The starting design is an antibody Fv that sits against strands and loops of human RNA-binding protein 12 (RBM12).

Target sequence: FCVYLKGLPFEAENKHVIDFFKKLDIVEDSIYIAYGPNGKATGEGFVEFRNEADYKAALCRHKQYMGNRFIQVHPITK

Starting design: VH: QVQLVQSGAEVKKPGASVKVSCKASGYTFTSYYMNWVRQAPRQGLEWMGMIQPSEGYTRLNQKFKDRVTMTRDTSTSTVYMELSSLRSEDTAVYYCARSYWDTGSYYFDYWGQGTLVTVSS VL: DIVMTQTPLSLSVTPGQPASISCRSSESLLYTDGETYFYWYLHKPGQPPQLLIYEVSNRFSGVPDRFSGSGSGTDFTLKISRVEAEDVGVYYCMQSIELPYTFGGGTKVEIK

Predicted complex (target, then binder):
């Protein structure tokens, strides 16, 4: 049960992803934040959820805010 | 036809609260953010905050966060903005405005008619 | 907060002549998704504000083609190729890349 994240702030870290999905049972070890050659986040990321209910709830947070910038949350197929 | 109809003008004393309503029609109420924007006399536009009606999720301009509350009633397709501890500088026209969004766009496409709130002794 | 600075504060324009309004943001409005979150609104007397231009240069539905937007990063321009009486009002730029959303101070356009 994985989602793809778009629009992550340049300063995004795993703790910000955890807080964005608070109250959902995330697989913390699955958190991935893409970084460019300059060491800044590219705006893309990935995270896994332990169950389908929390995965569906995560998709409902699409266009909610991480800090002062909104995040796109998209379903992933393999 | 998209419509946003706001409650009528109000006169309040300093220290009171005001609650302005915005009734939406002509679209799927829970699919768009609703924003509140105000304009004081001879001043520009100021964003106060927004609510996502589907979940009640809110983001408030930090300038107002201790004094403003935004709520909604999905059964009547209505959002509310309540501003407490009113001061004379809160005299303004208050607008609700719908956020349209798709990939790469976030703008206020439809606005309510505005509600004048006057705060005077 | 991102500061939006408009110039000029007012314009008095002969009907049929062009007008140009500038807006500068204190930070880049280009986001990590590749989009630029910049907009122009017109506030006509006696009406609520209305959207003119979204994402820098796209005219909103029903907006005449005499309105055009341009710019990138932190510098943006609205042009009216031939000002008409119905274009009178206060023009505002806005950013929605970062909370709080902020507007420019406005540019009043009048017919002389």
């Amino acid at each position: 049960f994985c989602v793809y994240l778009k629009g992550l702030p340049f300063e995004a870290e795993n703790k910000h992803v955890i807080d964005f999905f608070k109250k959902l049972d995330i697989v913390e070890d699955s958190i991935y934040i893409a970084y460019g050659p300059n060491g800044k986040a590219t705006g893309e990321g990935f995270v896994e959820f332990r169950n389908e209910a929390d995965y569906k709830a995560a998709l409902c947070r699409h266009k909610q805010y991480m800090g002062n910038r909104f995040i796109q949350v998209h379903p992933i197929t393999k | 036809q998209v419509q946003l109809v706001q409650s009528g003008a109000e006169v309040k004393k300093p220290g009171a609260s005001v609650k302005v309503s915005c009734k939406a029609s002509g679209y799927t109420f829970t699919s768009y953010y609703m924003n509140w924007v105000r304009q004081a006399p001879r001043q520009g536009l100021e964003w106060m905050g927004m609510i996502q009606p589907s979940e009640g999720y809110t983001r408030l301009n930090q300038k107002f966060k201790d004094r403003v509350t935004m709520t909604r009633d999905t059964s009547t397709s209505t959002v509310y903005m309540e501003l407490s501890s009113l001061r004379s500088e809160d005299t303004a026209v208050y607008y609700c405005a719908r956020s349209y969004w798709d990939t790469g766009s976030y703008y206020f496409d439809y606005w309510g008619q505005g509600t004048l709130v006057t705060v005077s002794s | 907060d991102i500061v939006m600075t408009q110039t000029p504060l007012s314009l008095s324009v002969t009907p049929g002549q062009p007008a140009s309004i500038s807006c500068r943001s204190s930070e880049s409005l280009l986001y990590t998704d590749g989009e630029t979150y910049f907009y122009w609104y017109l506030h006509k007397p006696g009406q609520p504000p209305q959207l003119l231009i979204y994402e820098v240069s796209n005219r909103f539905s029903g907006v005449p083609d005499r309105f055009s937007g341009s710019g990138s990063g932190t510098d943006f321009t609205l042009k009216i190729s031939r000002v008409e009486a119905e274009d009178v009002g206060v023009y505002y730029c806005m950013q929605s890349i970062e909370l709080p959303y902020t507007f420019g101070g406005g540019t009043k356009v009048e017919i002389k």

Numbering is sequential along each chain, and antibody residues are marked heavy or light. The heavy chain's binding loops (CDRs) gather around target Lys63, Gln64 and Tyr65, while the light chain shares Tyr65 and covers target Gly7, Asn68, Arg69 and Phe70. Every structure and effect on binding here is a computer prediction, not a measurement. Each variant is compared with its parent, the best design so far.

## Variant 1: light 31 and 32

Light Tyr31 hydrogen-bonds to the backbone of target Gly7 and Phe70, and light Thr32 rests against target Gly43. What do light Tyr31Arg and Thr32Phe do?

Result: The modelled interface is about the same, and the parent stays. The arginine keeps those backbone bonds but brings positive charge near target Arg69, while the phenylalanine lies against target Lys6 and Gly7. Some heavy-chain hydrogen bonds disappear, so gains and losses may cancel.

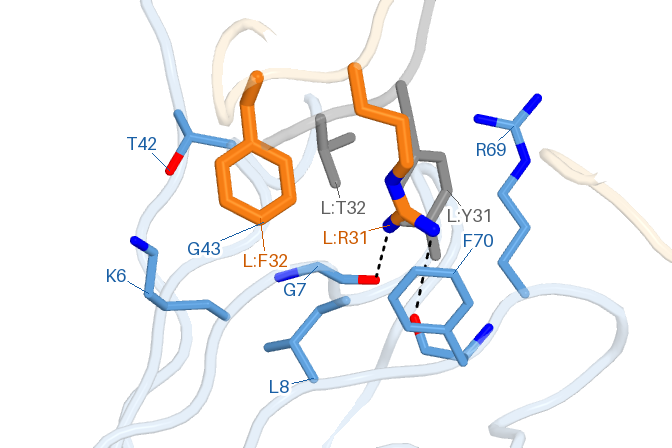
Light Tyr31Arg and Thr32Phe, with old side chains gray, new ones orange, and target residues including Gly7, Arg69 and Phe70 blue. Only one of the repeated predictions is pictured each time, with dashes for its possible hydrogen bonds; the description keeps to bonds found in a majority of the models.

## Variant 2: heavy 52 and 57

Heavy Gln52 hydrogen-bonds to target Gln64; heavy Tyr57 touches that residue and bonds to the backbone of target Tyr65. How do heavy Gln52Trp and Tyr57Glu fare?

Result: The modelled interface deteriorates, and the antibody cannot be placed reliably. The bulky tryptophan may fit poorly, but its effect is not isolated.

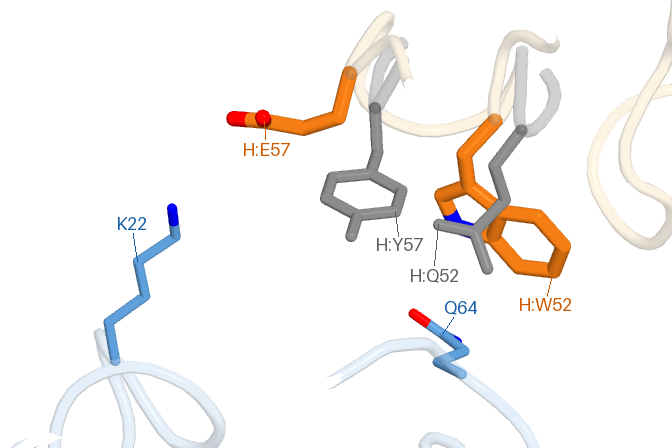
Heavy Gln52Trp and Tyr57Glu near target Lys22 and Gln64, with the parent overlaid on the new pose.

## Variant 3: heavy 106 and light 97

Heavy Tyr106 lies against target Lys63 and Tyr65, and light Ile97 against target Arg69. What follows from heavy Tyr106Lys with light Ile97Leu?

Result: The modelled interface holds level, so neither is kept. The lysine bonds to the backbone of target Lys63 and touches Phe70, perhaps compensating for the lost ring. The leucine preserves the contact with target Arg69.

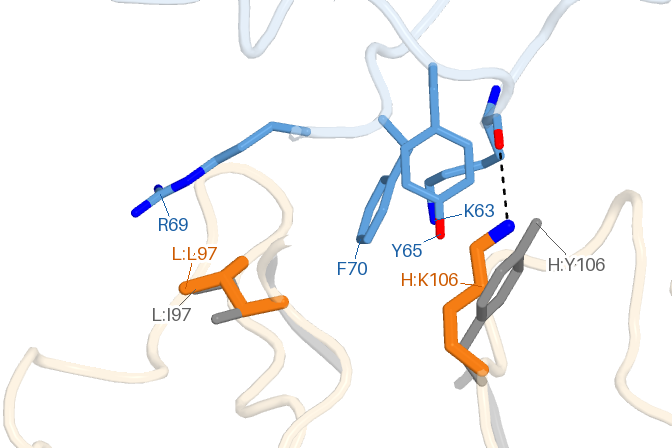
Heavy Tyr106Lys and light Ile97Leu with target Lys63, Tyr65, Arg69 and Phe70, the parent overlaid on the new pose.

## Variant 4: heavy 57 and 100

Heavy Tyr57 contacts target Gln64 and Tyr65, whereas heavy Tyr100 has no lasting contact with the target. What if heavy Tyr57Glu is paired with Tyr100Thr?

Result: The modelled interface improves, and both mutations are carried forward. The glutamate only grazes target Lys22, but the antibody shifts. Heavy Arg59 bonds to the backbone of target Tyr65, light Glu27 forms a salt bridge with target Arg69, and light Tyr31 reaches target Gln72, while hydrogen bonds to target Lys63 and Gln64 are lost. The new seating may explain the gain, though neither mutation can take sole credit.

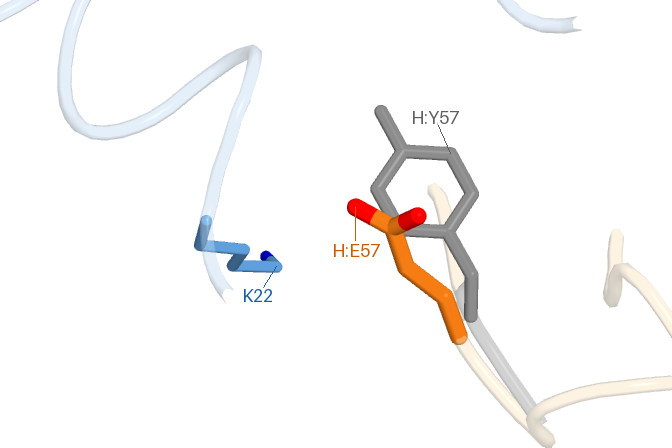
Heavy Tyr57Glu near target Lys22, with the parent overlaid on the new pose.

## Variant 5: heavy 100

Heavy Thr100, in CDR-H3, does not engage the target consistently. What happens when heavy Thr100Gly removes its side chain?

Result: The modelled interface improves greatly, giving a new parent. The glycine makes no regular contact either, but neighbouring heavy Trp101 now leans on target Gln64, and light Glu98 leaves target Asn68. Less bulk or a more flexible backbone probably lets the loop settle better.

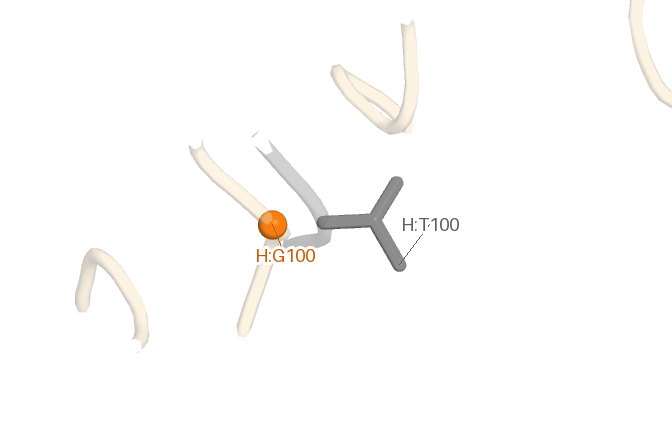
Heavy Thr100Gly, with no target residue close enough to draw.

## Variant 6: heavy 105

Heavy Ser105, in the same loop, has no stable partner on the target. Does the extra methyl group of heavy Ser105Thr matter?

Result: The modelled interface is essentially unchanged, and serine stays. The threonine also lacks a partner. A salt bridge appears between heavy Glu55 and target Lys23 as the one between light Glu27 and target Arg69 goes, possibly an even trade.

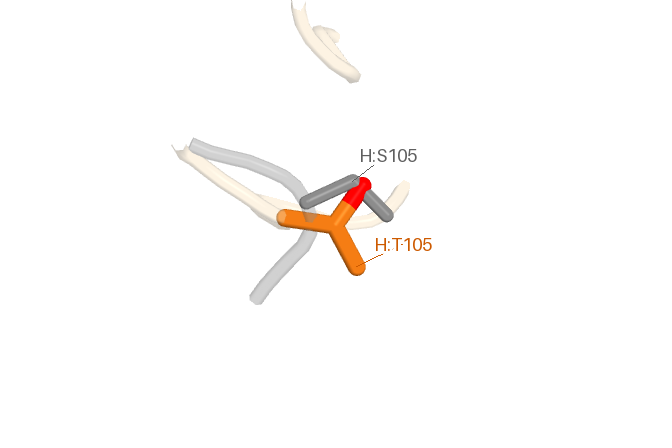
Heavy Ser105Thr, with no target residue within drawing range.

## Variant 7: heavy 54 and 105

Neither heavy Ser54 nor heavy Ser105 keeps contact with the target. What comes of heavy Ser54Asp and Ser105Tyr?

Result: This pair makes the modelled interface deteriorate. Neither new residue engages the target, yet heavy Trp101 loses its packing against target Gln64, suggesting an indirect effect on loop shape.

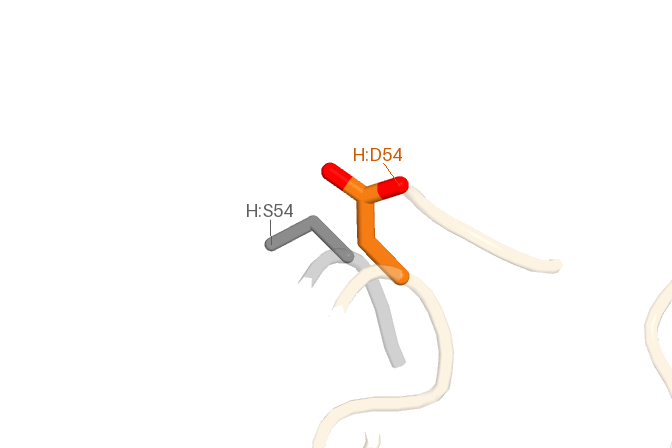
Heavy Ser54Asp, with no target residue near enough to show.

## Variant 8: light 31, 96 and 99

Light Tyr31 contacts target Phe70 and Gln72, and light Ser96 brushes target Tyr65 and Phe70. Light Leu99 rests on target Tyr65 and Asn68, bonding backbone to backbone with the latter. How do light Tyr31Leu, Ser96Met and Leu99Asn affect this patch?

Result: The modelled interface deteriorates sharply, leaving no dependable bound arrangement. Losing the tyrosine's hydrogen bond, crowding a small site or making a hydrophobic contact polar could each contribute.

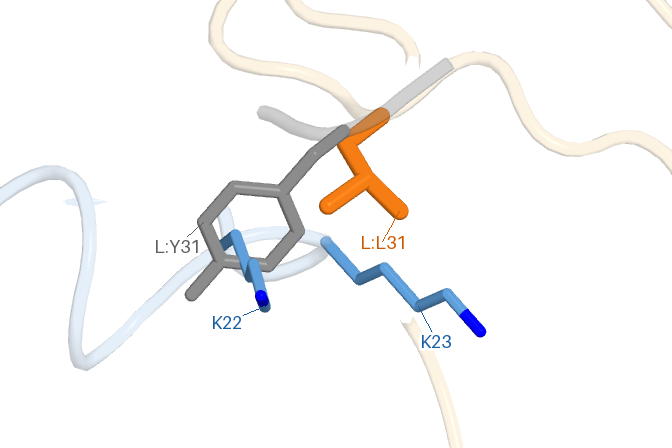
Light Tyr31Leu with target Lys22 and Lys23, the parent overlaid on the new pose.

## Variant 9: heavy 33 and 100

Heavy Tyr33 only skims target Gln64 and Tyr65, and heavy Gly100 has no regular contact. What do heavy Tyr33Trp and Gly100Tyr bring?

Result: The modelled interface deteriorates severely, and the antibody's position becomes uncertain. Restored bulk at heavy 100 plausibly undoes the glycine's benefit, although the tryptophan may share the blame.

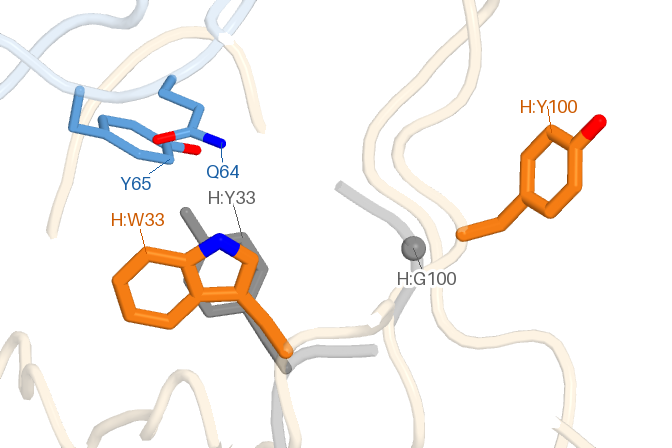
Heavy Tyr33Trp and Gly100Tyr with target Gln64 and Tyr65.

## Variant 10: heavy 105 and CDR-L2

Heavy Ser105 and light Glu55, Val56 and Phe60 all lack persistent target contacts. What is the effect of heavy Ser105Glu with light Glu55Gln, Val56Gly and Phe60Ala?

Result: The modelled interface improves, and all four join the parent. None engages the target directly, but the backbone of heavy Gly104 now hydrogen-bonds to target Lys63. Together they may reshape the surroundings of CDR-H3.

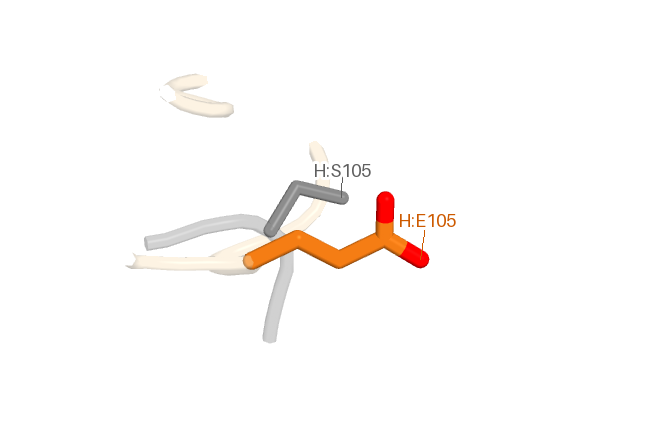
Heavy Ser105Glu, with no target residue close enough to draw.

## Variant 11: light 55 and 99

Light Gln55 has no settled target contact, while light Leu99 sits against target Tyr65 and Asn68. How does the design respond to light Gln55Leu and Leu99Phe?

Result: The modelled interface deteriorates. The phenylalanine keeps the old contacts, and the new leucine adds none. However, heavy Arg59 lets go of target Tyr65, and heavy Gly104 of target Lys63. The larger ring may disturb the fit around target Tyr65.

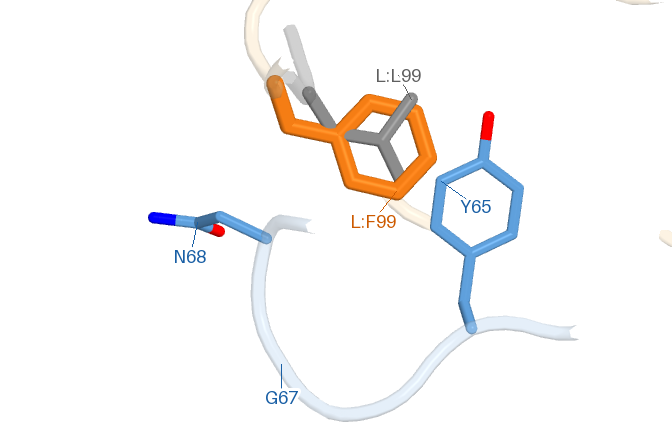
Light Leu99Phe with target Tyr65, Gly67 and Asn68.

## Variant 12: heavy 104, light 31 and 97

Heavy Gly104 bonds to target Lys63, light Tyr31 contacts target Gly7, Phe70 and Gln72, and light Ile97 grazes target Asn68 through Phe70. What about heavy Gly104Trp with light Tyr31Arg and Ile97Asp?

Result: The modelled interface deteriorates greatly, with no trustworthy placement. Arginine at light 31 is tolerated in variant 1, so suspicion leans toward the other mutations, though the parent now differs.

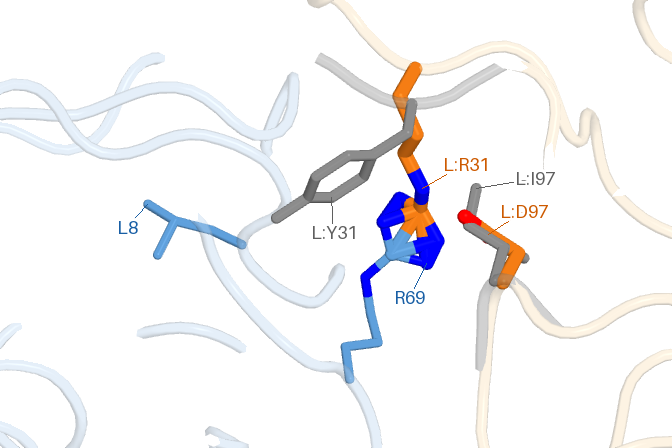
Light Tyr31Arg and Ile97Asp with target Leu8 and Arg69, the parent overlaid on the new pose.

## Variant 13: light 31, 99 and 101

Light Tyr31 bonds to the backbone of target Phe70. Light Leu99 touches target Tyr65, to which light Tyr101 hydrogen-bonds. Where do light Tyr31Met, Leu99Phe and Tyr101Leu lead?

Result: The modelled interface deteriorates steeply, and no convincing pose emerges. Neither methionine nor leucine can replace a tyrosine hydroxyl, which is a plausible but unisolated cause.

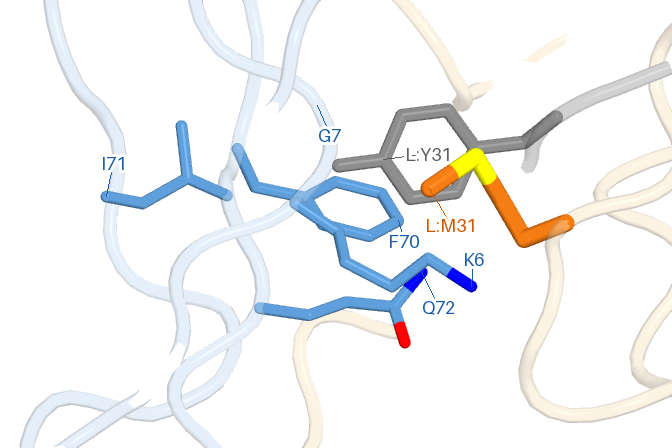
Light Tyr31Met with target Lys6, Gly7, Phe70, Ile71 and Gln72.

## Variant 14: heavy 101 and 105, light 55

Heavy Trp101 leans on and hydrogen-bonds to target Gln64; heavy Glu105 and light Gln55 have no regular target partners. What do heavy Trp101Tyr, heavy Glu105Asp and light Gln55Leu do together?

Result: The modelled interface improves slightly, and all three are kept. The tyrosine still rests on target Gln64 without the hydrogen bonds, the other two remain unengaged, and light Asp33 loses a salt bridge to target Lys63. These contacts do not explain the gain.

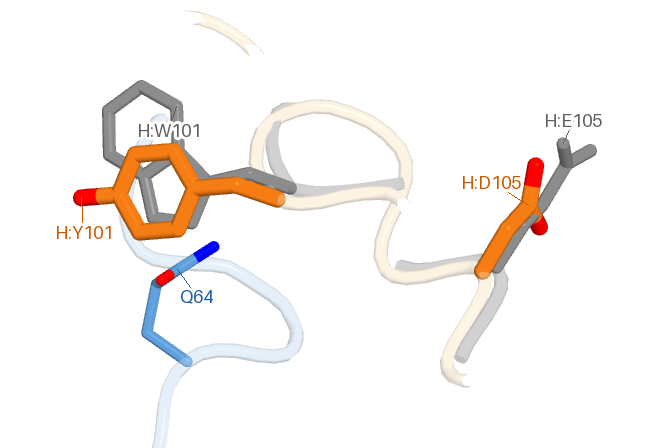
Heavy Trp101Tyr and Glu105Asp with target Gln64.

## Variant 15: heavy 104 and light 32

Heavy Gly104 bonds through its backbone to target Lys63, and light Thr32 hydrogen-bonds to target Lys6 and Gln72. How do heavy Gly104Glu and light Thr32Trp fare?

Result: The modelled interface deteriorates by a wide margin. The glutamate finds no lasting partner, and the tryptophan lies against target Gly7, Thr42 and Gly43. Heavy Asp105 and light Asp33 gain salt bridges to target Lys63, but these apparently cannot offset the lost hydrogen bonds and heavy Arg59's reduced contact with target Tyr65 and Gly67.

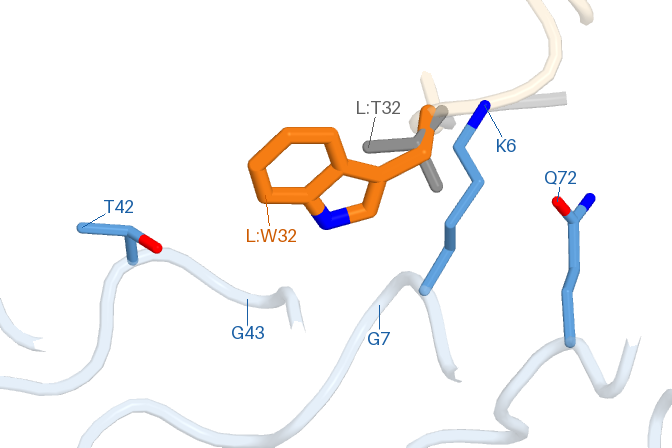
Light Thr32Trp with target Lys6, Gly7, Thr42, Gly43 and Gln72.

## The final design

Variant 14 is the best overall, with a confidently modelled interface that improves greatly on the start. It carries heavy Tyr57Glu, Tyr100Gly, Trp101Tyr and Ser105Asp, plus light Glu55Leu, Val56Gly and Phe60Ala.

Final sequence: VH: QVQLVQSGAEVKKPGASVKVSCKASGYTFTSYYMNWVRQAPRQGLEWMGMIQPSEGETRLNQKFKDRVTMTRDTSTSTVYMELSSLRSEDTAVYYCARSGYDTGDYYFDYWGQGTLVTVSS VL: DIVMTQTPLSLSVTPGQPASISCRSSESLLYTDGETYFYWYLHKPGQPPQLLIYLGSNRASGVPDRFSGSGSGTDFTLKISRVEAEDVGVYYCMQSIELPYTFGGGTKVEIK

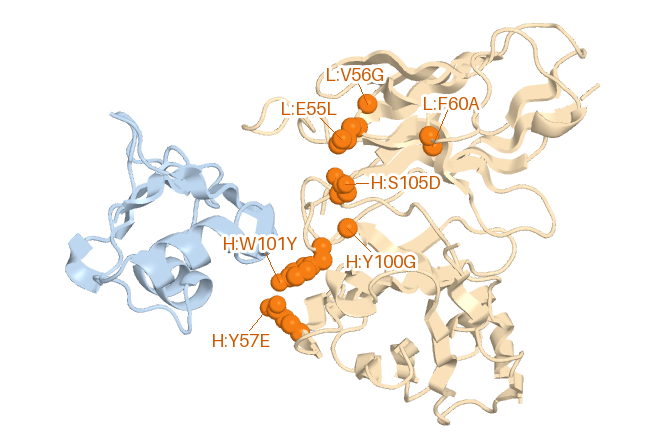
The final complex, with the target pale blue, the antibody pale orange and side chains that differ from the start as orange spheres.

The predictions favor a binder that surrounds target Tyr65 with heavy Met50, Arg59 and Tyr106 and light Leu99 and Tyr101, combining hydrophobic packing with hydrogen bonds. Light Tyr31 and Tyr37 supply rings against target Phe70, and an aromatic residue at heavy 101 covers target Gln64. Small, polar light Thr32 suits target Lys6 and Gln72, while acidic light Glu98 pairs with target Arg69.

In CDR-H3 they favor glycine at heavy 100, the clearest single gain despite its lack of direct contact, and probably at heavy 104, whose backbone meets target Lys63. They disfavor combinations that add bulk at those glycines or at light 99, or that strip the hydrogen-bonding groups from light 31 and 101, although these warnings all rest on mutations made together.